Interviewer: This site on a ParE-like toxin domain-containing protein asks a binder to satisfy an exposed strand edge, cover hydrophobic side chains and find partners for polar groups on a neighbouring helix and loop.

The target is: MIKVQLSNDNVLRVHYKAPQRIITKAVQLANEFINGSLLPRKLSNGKLRVIDVDTNNRIVIESTGKINLYEHQQYNKKIKLISR

The starting nanobody is: QVQLVESGGGLVQAGGSLRLSCAASGFTVSTSNVGWYRQAPGKQRELVAAIFSNGITVYADFVKGRFTISRGNAKNTVYLQMNSLSVEDTAVYYCATWTEIYVDASDVDYWGQGTQVTVSS

Predicted structure:
Amino acid sequence: MIKVQLSNDNVLRVHYKAPQRIITKAVQLANEFINGSLLPRKLSNGKLRVIDVDTNNRIVIESTGKINLYEHQQYNKKIKLISR
Amino acid sequence: QVQLVESGGGLVQAGGSLRLSCAASGFTVSTSNVGWYRQAPGKQRELVAAIFSNGITVYADFVKGRFTISRGNAKNTVYLQMNSLSVEDTAVYYCATWTEIYVDASDVDYWGQGTQVTVSS
Repeated sequence: MIKVQLSNDNVLRVHYKAPQRIITKAVQLANEFINGSLLPRKLSNGKLRVIDVDTNNRIVIESTGKINLYEHQQYNKKIKLISR
Repeated sequence: QVQLVESGGGLVQAGGSLRLSCAASGFTVSTSNVGWYRQAPGKQRELVAAIFSNGITVYADFVKGRFTISRGNAKNTVYLQMNSLSVEDTAVYYCATWTEIYVDASDVDYWGQGTQVTVSS
């Protein structure tokens, strides 16, 4: 796991070996969320908020405010555990 | 010709600080991917911190807020400020630059010679 600097002393937690272009796009989207210009979608259980980076990459925002970047398979596992 | 020359290593007590410098020539630090890796005896070379060409900064999880990477653009130099050092930080620290799509040691184009950091208890 690596930690990527975001605006206002926030951190993006990257949980896989992501290409730099994906990290760059994720930083842009996460900073738009931080500054209020992007609204994430809520999951059905209301515990998580999600931003789609692309088909294979997701930003997951925890109730604690932690901001995570997951690859699609990791995302599916994470969502399955929480939705129980 | 690309060259990277590290300096600032040495012996330091646990809890202490060091500042590493990497003087670069043959390319422009402010527009390049640059970073610090380290290698302890018997281990693989691992990322410590990086600045992408677009200014995004990245840290390994083990850094835990103790280290800060920066660029001195006027001096074409990369820095690593290392605070709250522990014995586990003992390693050779390498400056690196790359053009590949991942931040991984196998994708580094150029390495410096390394500078030894030794943390005593």

With each chain numbered sequentially, how do they meet?

Designer: Every structure and binding outcome here is computed rather than measured. The binder's CDR2 loop pairs with the target's strand at Lys3 and Gln5 and covers part of its helix. CDR1 and CDR3 converge on target Gln20, and CDR3 also reaches target Lys17.

Interviewer: The first candidate has serine in place of Phe52, glutamine in place of Val58 and histidine in place of Glu100. Phe52 rests on target Gln20 and Ile23, Val58 covers target Ile2 and Val4, and Glu100 grazes Gln20. Will the binder engage more strongly?

Designer: No, far less strongly in the prediction, with no reliable placement. Lost hydrophobic contact is plausible, but no single substitution can be blamed.

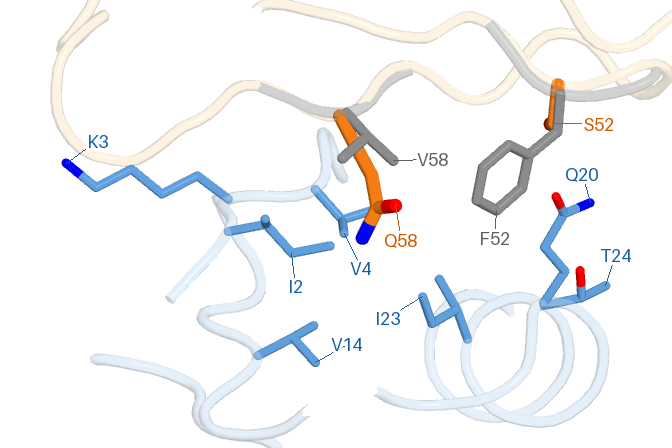
Glutamine in place of Val58 and serine in place of Phe52, overlaid on the earlier pose near target Ile2, Val4, Gln20 and Ile23, with old side chains gray, new ones orange and target residues blue. In every panel, a dashed line is a polar contact in that particular model; some don't hold up in repeat predictions, and the text doesn't count them.

Interviewer: Suppose only tyrosine in place of Val58 were present, over target Ile2 and Val4. Would this be a poorer binder?

Designer: Yes, a far poorer one is predicted, with no dependable pose. The ring is probably too bulky to fit beside the paired strands.

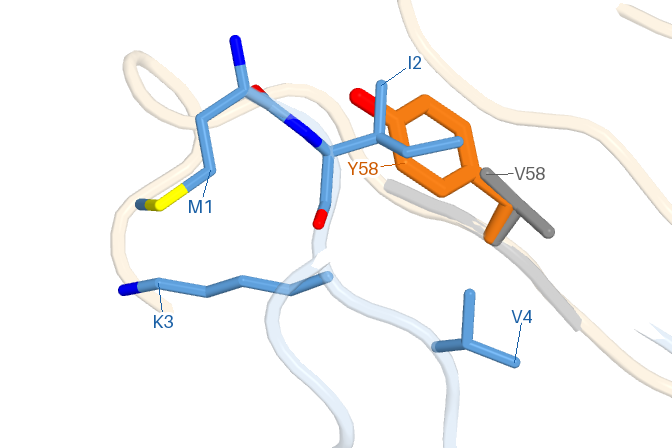
Tyrosine in place of Val58, overlaid on the earlier pose near target Ile2 and Val4.

Interviewer: Take tyrosine in place of Asn33, tryptophan in place of Tyr102 and serine in place of Asp104. Asn33 hydrogen-bonds to target Gln20, Tyr102 lies along target Lys17, Ala18 and Pro19, and Asp104 touches Lys17. Stronger or weaker than the running best?

Designer: Much weaker, as modelled, and no convincing complex forms. The larger rings may crowd the site, though the effects cannot be separated.

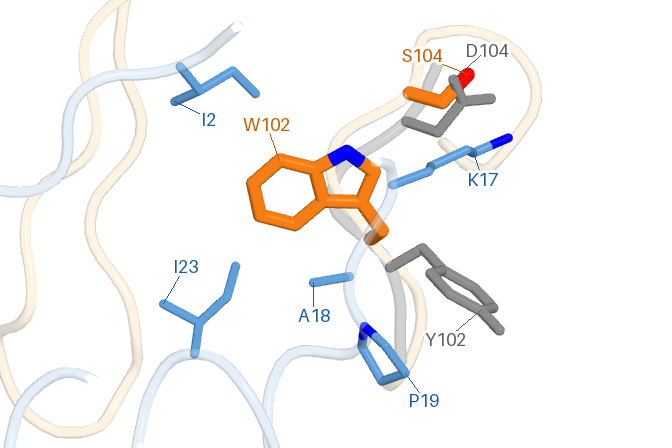
Tryptophan in place of Tyr102 and serine in place of Asp104, with target Lys17, Ala18 and Pro19.

Interviewer: Will asparagine in place of Glu100, which only brushes target Gln20, strengthen engagement?

Designer: No, predicted binding is far weaker and the pose uncertain. So faint a contact does not explain that, but the negative charge may help organize CDR3.

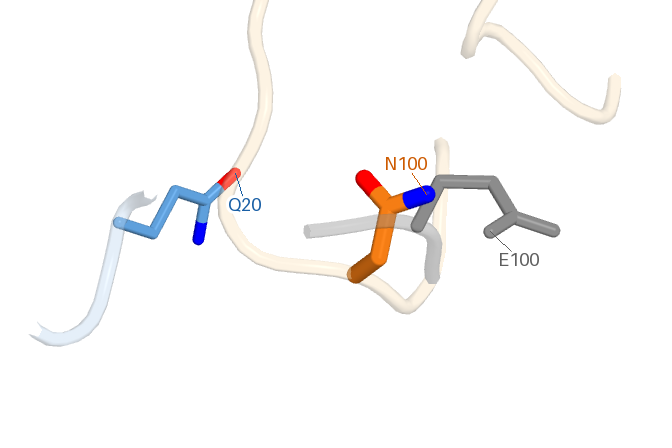
Asparagine in place of Glu100, overlaid on the earlier pose near target Gln20.

Interviewer: Suppose we have leucine in place of Thr57, whose backbone hydrogen-bonds to that of target Gln5. A poorer binder?

Designer: No, a better one by prediction, and it becomes the running best. Leucine keeps the backbone bond and takes over from binder Tyr59 in resting against Gln5. Its longer side chain probably covers that residue better.

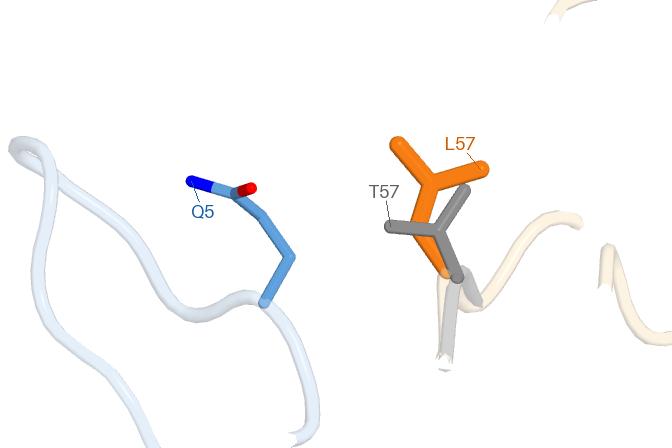
Leucine in place of Thr57, with target Gln5.

Interviewer: Binder Ile56 sits against Thr24 and Val27 on the target's helix. With threonine in its place, is the candidate stronger or weaker?

Designer: Much weaker, as computed. Threonine only skims target Val4 and Val27, and binder Asn54 loses its hydrogen bond to Thr24. CDR3 gains some contacts, but apparently these cannot replace hydrophobic cover on the helix.

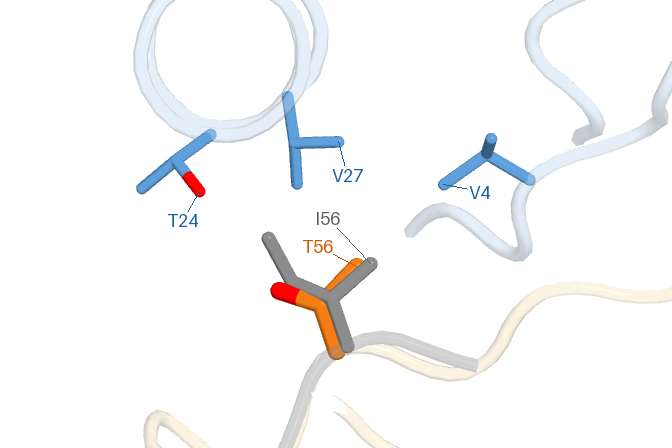
Threonine in place of Ile56, with target Val4, Thr24 and Val27.

Interviewer: Will glycine in place of Tyr102, whose ring spans target Lys17 to Pro19, let the binder engage more strongly?

Designer: No, about as strongly in the model, so tyrosine stays. Glycine just grazes target Gln20, and the salt bridge to Lys17 passes from binder Asp107 to Asp104. The ring seems dispensable despite its contacts.

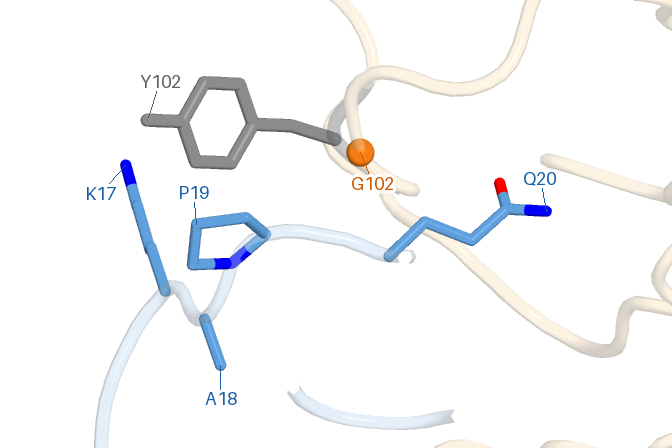
Glycine in place of Tyr102, with target Lys17 through Gln20.

Interviewer: Suppose leucine stood in place of Asn33, a hydrogen-bond partner of target Gln20. Would binding be poorer?

Designer: Yes, it is predicted to be far poorer. Leucine hardly meets Gln20, and binder Trp98 loses its own hydrogen bond to that residue. The glutamine's amide likely needs a polar partner here, which leucine cannot supply.

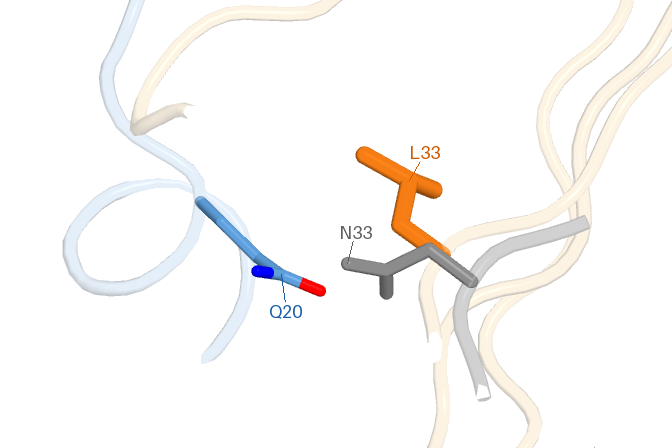
Leucine in place of Asn33, with target Gln20.

Interviewer: Consider leucine in place of Phe52, glutamate in place of Ile101 and glycine in place of Tyr102. On the target, Phe52 covers Gln20 and Ile23, Ile101 shares a backbone bond with Gln20, and Tyr102 lines the Lys17 loop. Stronger or weaker?

Designer: Far weaker, by prediction. Leucine misses Ile23, glutamate contacts target Pro19 and bonds to Gln20's backbone, and glycine grazes Lys17. Since glycine alone is tolerated, the lost phenyl ring or the new charge is the likelier cause.

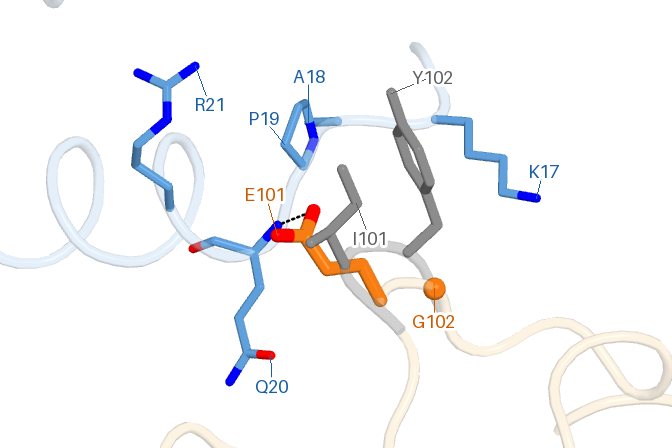
Glutamate in place of Ile101 and glycine in place of Tyr102, with target Lys17 through Arg21.

Interviewer: Will alanine in place of Val58, against target Ile2 and Val4, give stronger engagement?

Designer: No, expected binding is about the same, and valine stays. Alanine touches the strand only lightly. Set beside the tyrosine result, this suggests the position tolerates shrinking much better than added bulk.

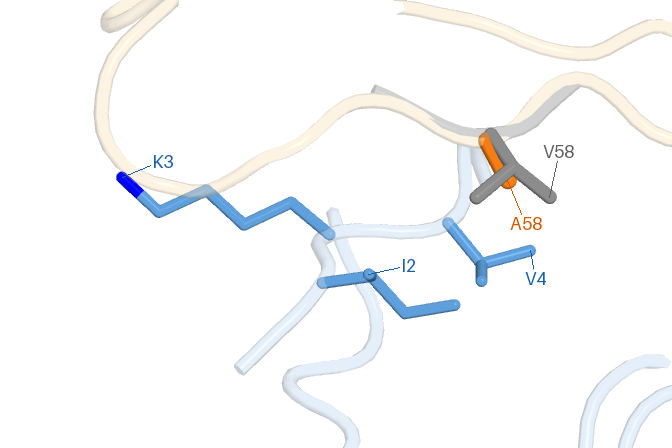
Alanine in place of Val58, with target Ile2, Lys3 and Val4.

Interviewer: Suppose we combine asparagine in place of Thr99, glycine in place of Tyr102 and glycine in place of Asp104. Thr99 has no lasting target contact, while the other two lie against the target's Lys17 loop. A poorer binder?

Designer: Yes, far poorer as computed, without a settled pose. Two glycines might leave CDR3 too flexible, although the asparagine could also contribute.

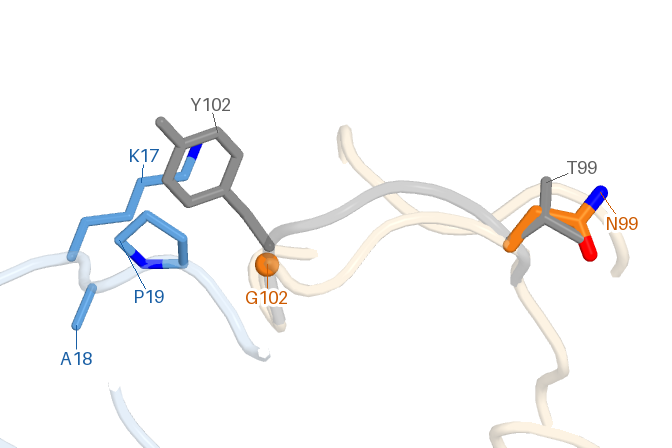
Glycine in place of Tyr102 and asparagine in place of Thr99, overlaid on the earlier pose near target Lys17, Ala18 and Pro19.

Interviewer: Binder Ile101 bonds to target Gln20 backbone to backbone. Is the candidate with lysine in its place stronger or weaker than the running best?

Designer: Stronger in the prediction, so Lys101 is carried forward with Leu57. The same backbone bond remains, so contacts do not explain the gain. Lysine may simply suit an exposed position.

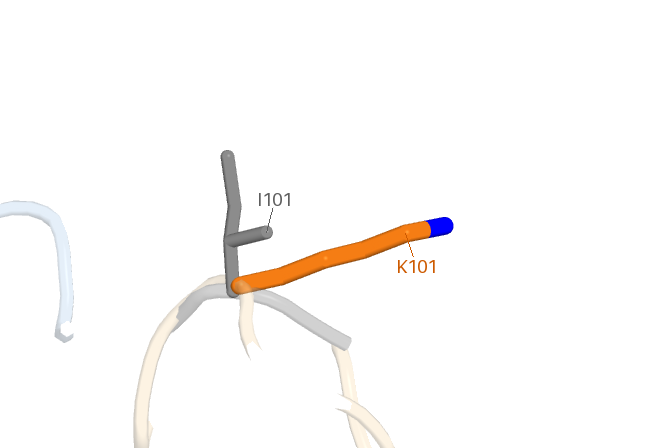
Lysine in place of Ile101, with no target residue close enough to be drawn.

Interviewer: Will aspartate in place of Tyr102, along target Lys17, Ala18 and Pro19, tighten engagement?

Designer: No, modelled binding is far weaker, with no trustworthy placement. Glycine is tolerated here, so the carboxylate is a likelier culprit than the missing ring, even with a lysine nearby.

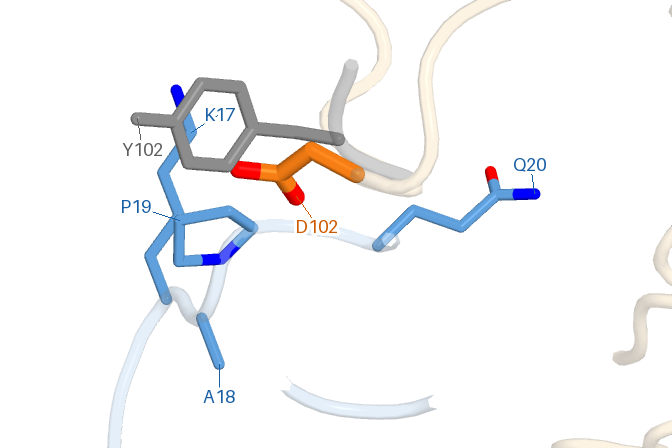
Aspartate in place of Tyr102, overlaid on the earlier pose near target Lys17 through Gln20.

Interviewer: Suppose the binder had histidine in place of Trp98, aspartate in place of Glu100 and glycine in place of Tyr102. Trp98 hydrogen-bonds to target Gln20, Glu100 brushes it, and Tyr102 covers the target's adjoining loop. Would it be poorer?

Designer: No, it is predicted to be better, and all three join the running best. Asp100 nestles against Gln20 and takes over the backbone bond from binder Lys101, while His98 and Gly102 scarcely reach the target. Binder Asp61 loses its backbone bond to target Met1, and Asp104 its contact with target Lys17. CDR3 may settle more comfortably around Gln20, but the credit belongs to the combination.

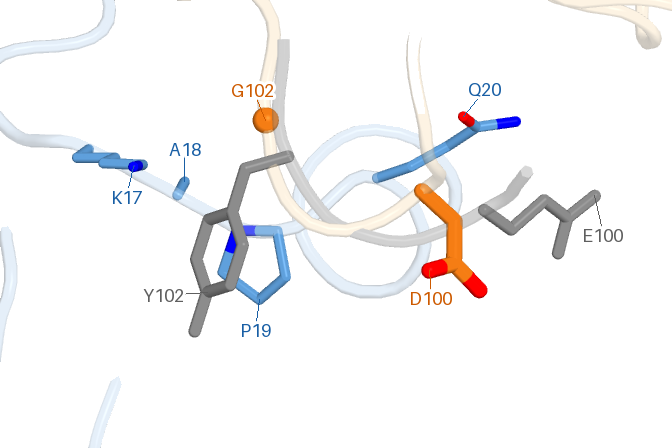
Glycine in place of Tyr102 and aspartate in place of Glu100, with target Lys17 through Gln20.

Interviewer: With glutamate in place of Ser53, which lightly touches target Gln20, is the binder stronger or weaker?

Designer: Neither, it is computed to be about on par, and serine stays. Glutamate also only skims Gln20, which suggests a peripheral position.

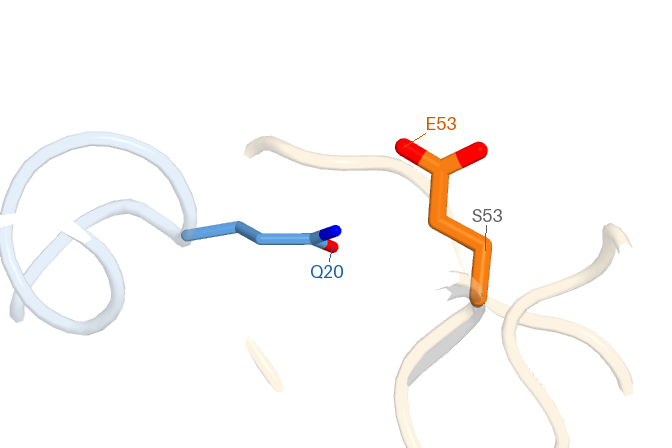
Glutamate in place of Ser53, with target Gln20.

Interviewer: Will aspartate in place of Gly102, which just reaches target Ala18, let the binder engage more strongly?

Designer: No, far less strongly by prediction. Aspartate lies against target Lys17, the binder shifts, and its Asp107 loses the salt bridge to that lysine. An acid here may disturb the existing charge pairing.

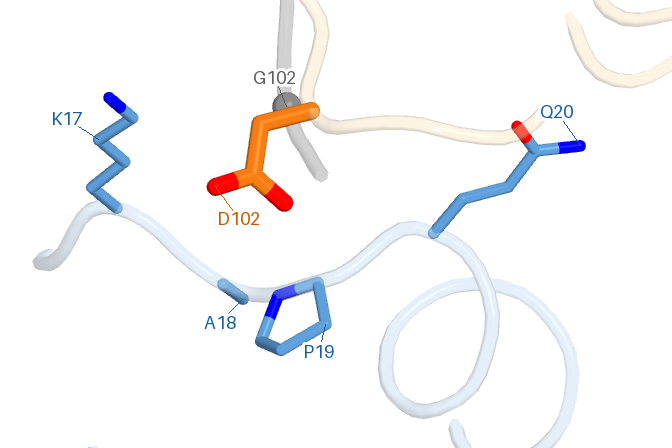
Aspartate in place of Gly102, with target Lys17 through Gln20.

Interviewer: Which candidate is best overall?

Designer: The one carrying Leu57, His98, Asp100, Lys101 and Gly102. It is predicted to bind far better than the start, with a confidently modelled interface.

Its sequence is: QVQLVESGGGLVQAGGSLRLSCAASGFTVSTSNVGWYRQAPGKQRELVAAIFSNGILVYADFVKGRFTISRGNAKNTVYLQMNSLSVEDTAVYYCATHTDKGVDASDVDYWGQGTQVTVSS

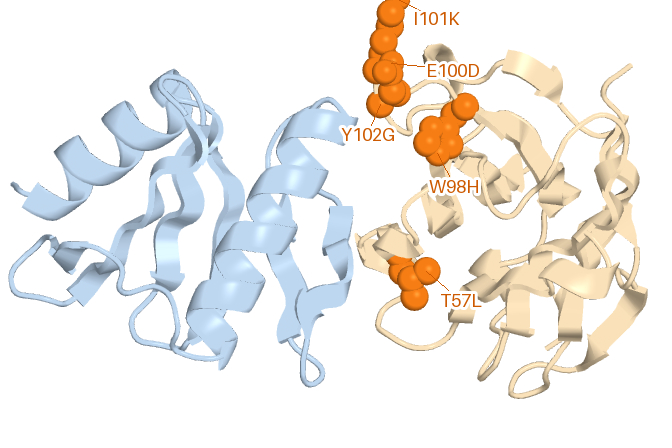
The whole final complex, with the target pale blue, the binder pale orange and side chains that differ from the start as orange spheres.

Interviewer: What does this target want from a binder?

Designer: Along the target's strand, the predictions favor backbone pairing from binder positions 57 and 59, with leucine at 57 and a small nonpolar residue at 58. At the helix, they favor hydrophobic cover from binder Ile56 and probably Phe52, with Asn33 and Asn54 hydrogen-bonding to target Gln20 and Thr24. Binder Asp61 and Asp107 supply salt bridges to target Lys3 and Lys17.

In CDR3, they favor an acidic residue at 100 and lysine at 101, while 102 can do without a side chain. They argue against a bulky ring at 58, a small polar residue at 56, leucine at 33, a neutral amide at 100 and aspartate at 102.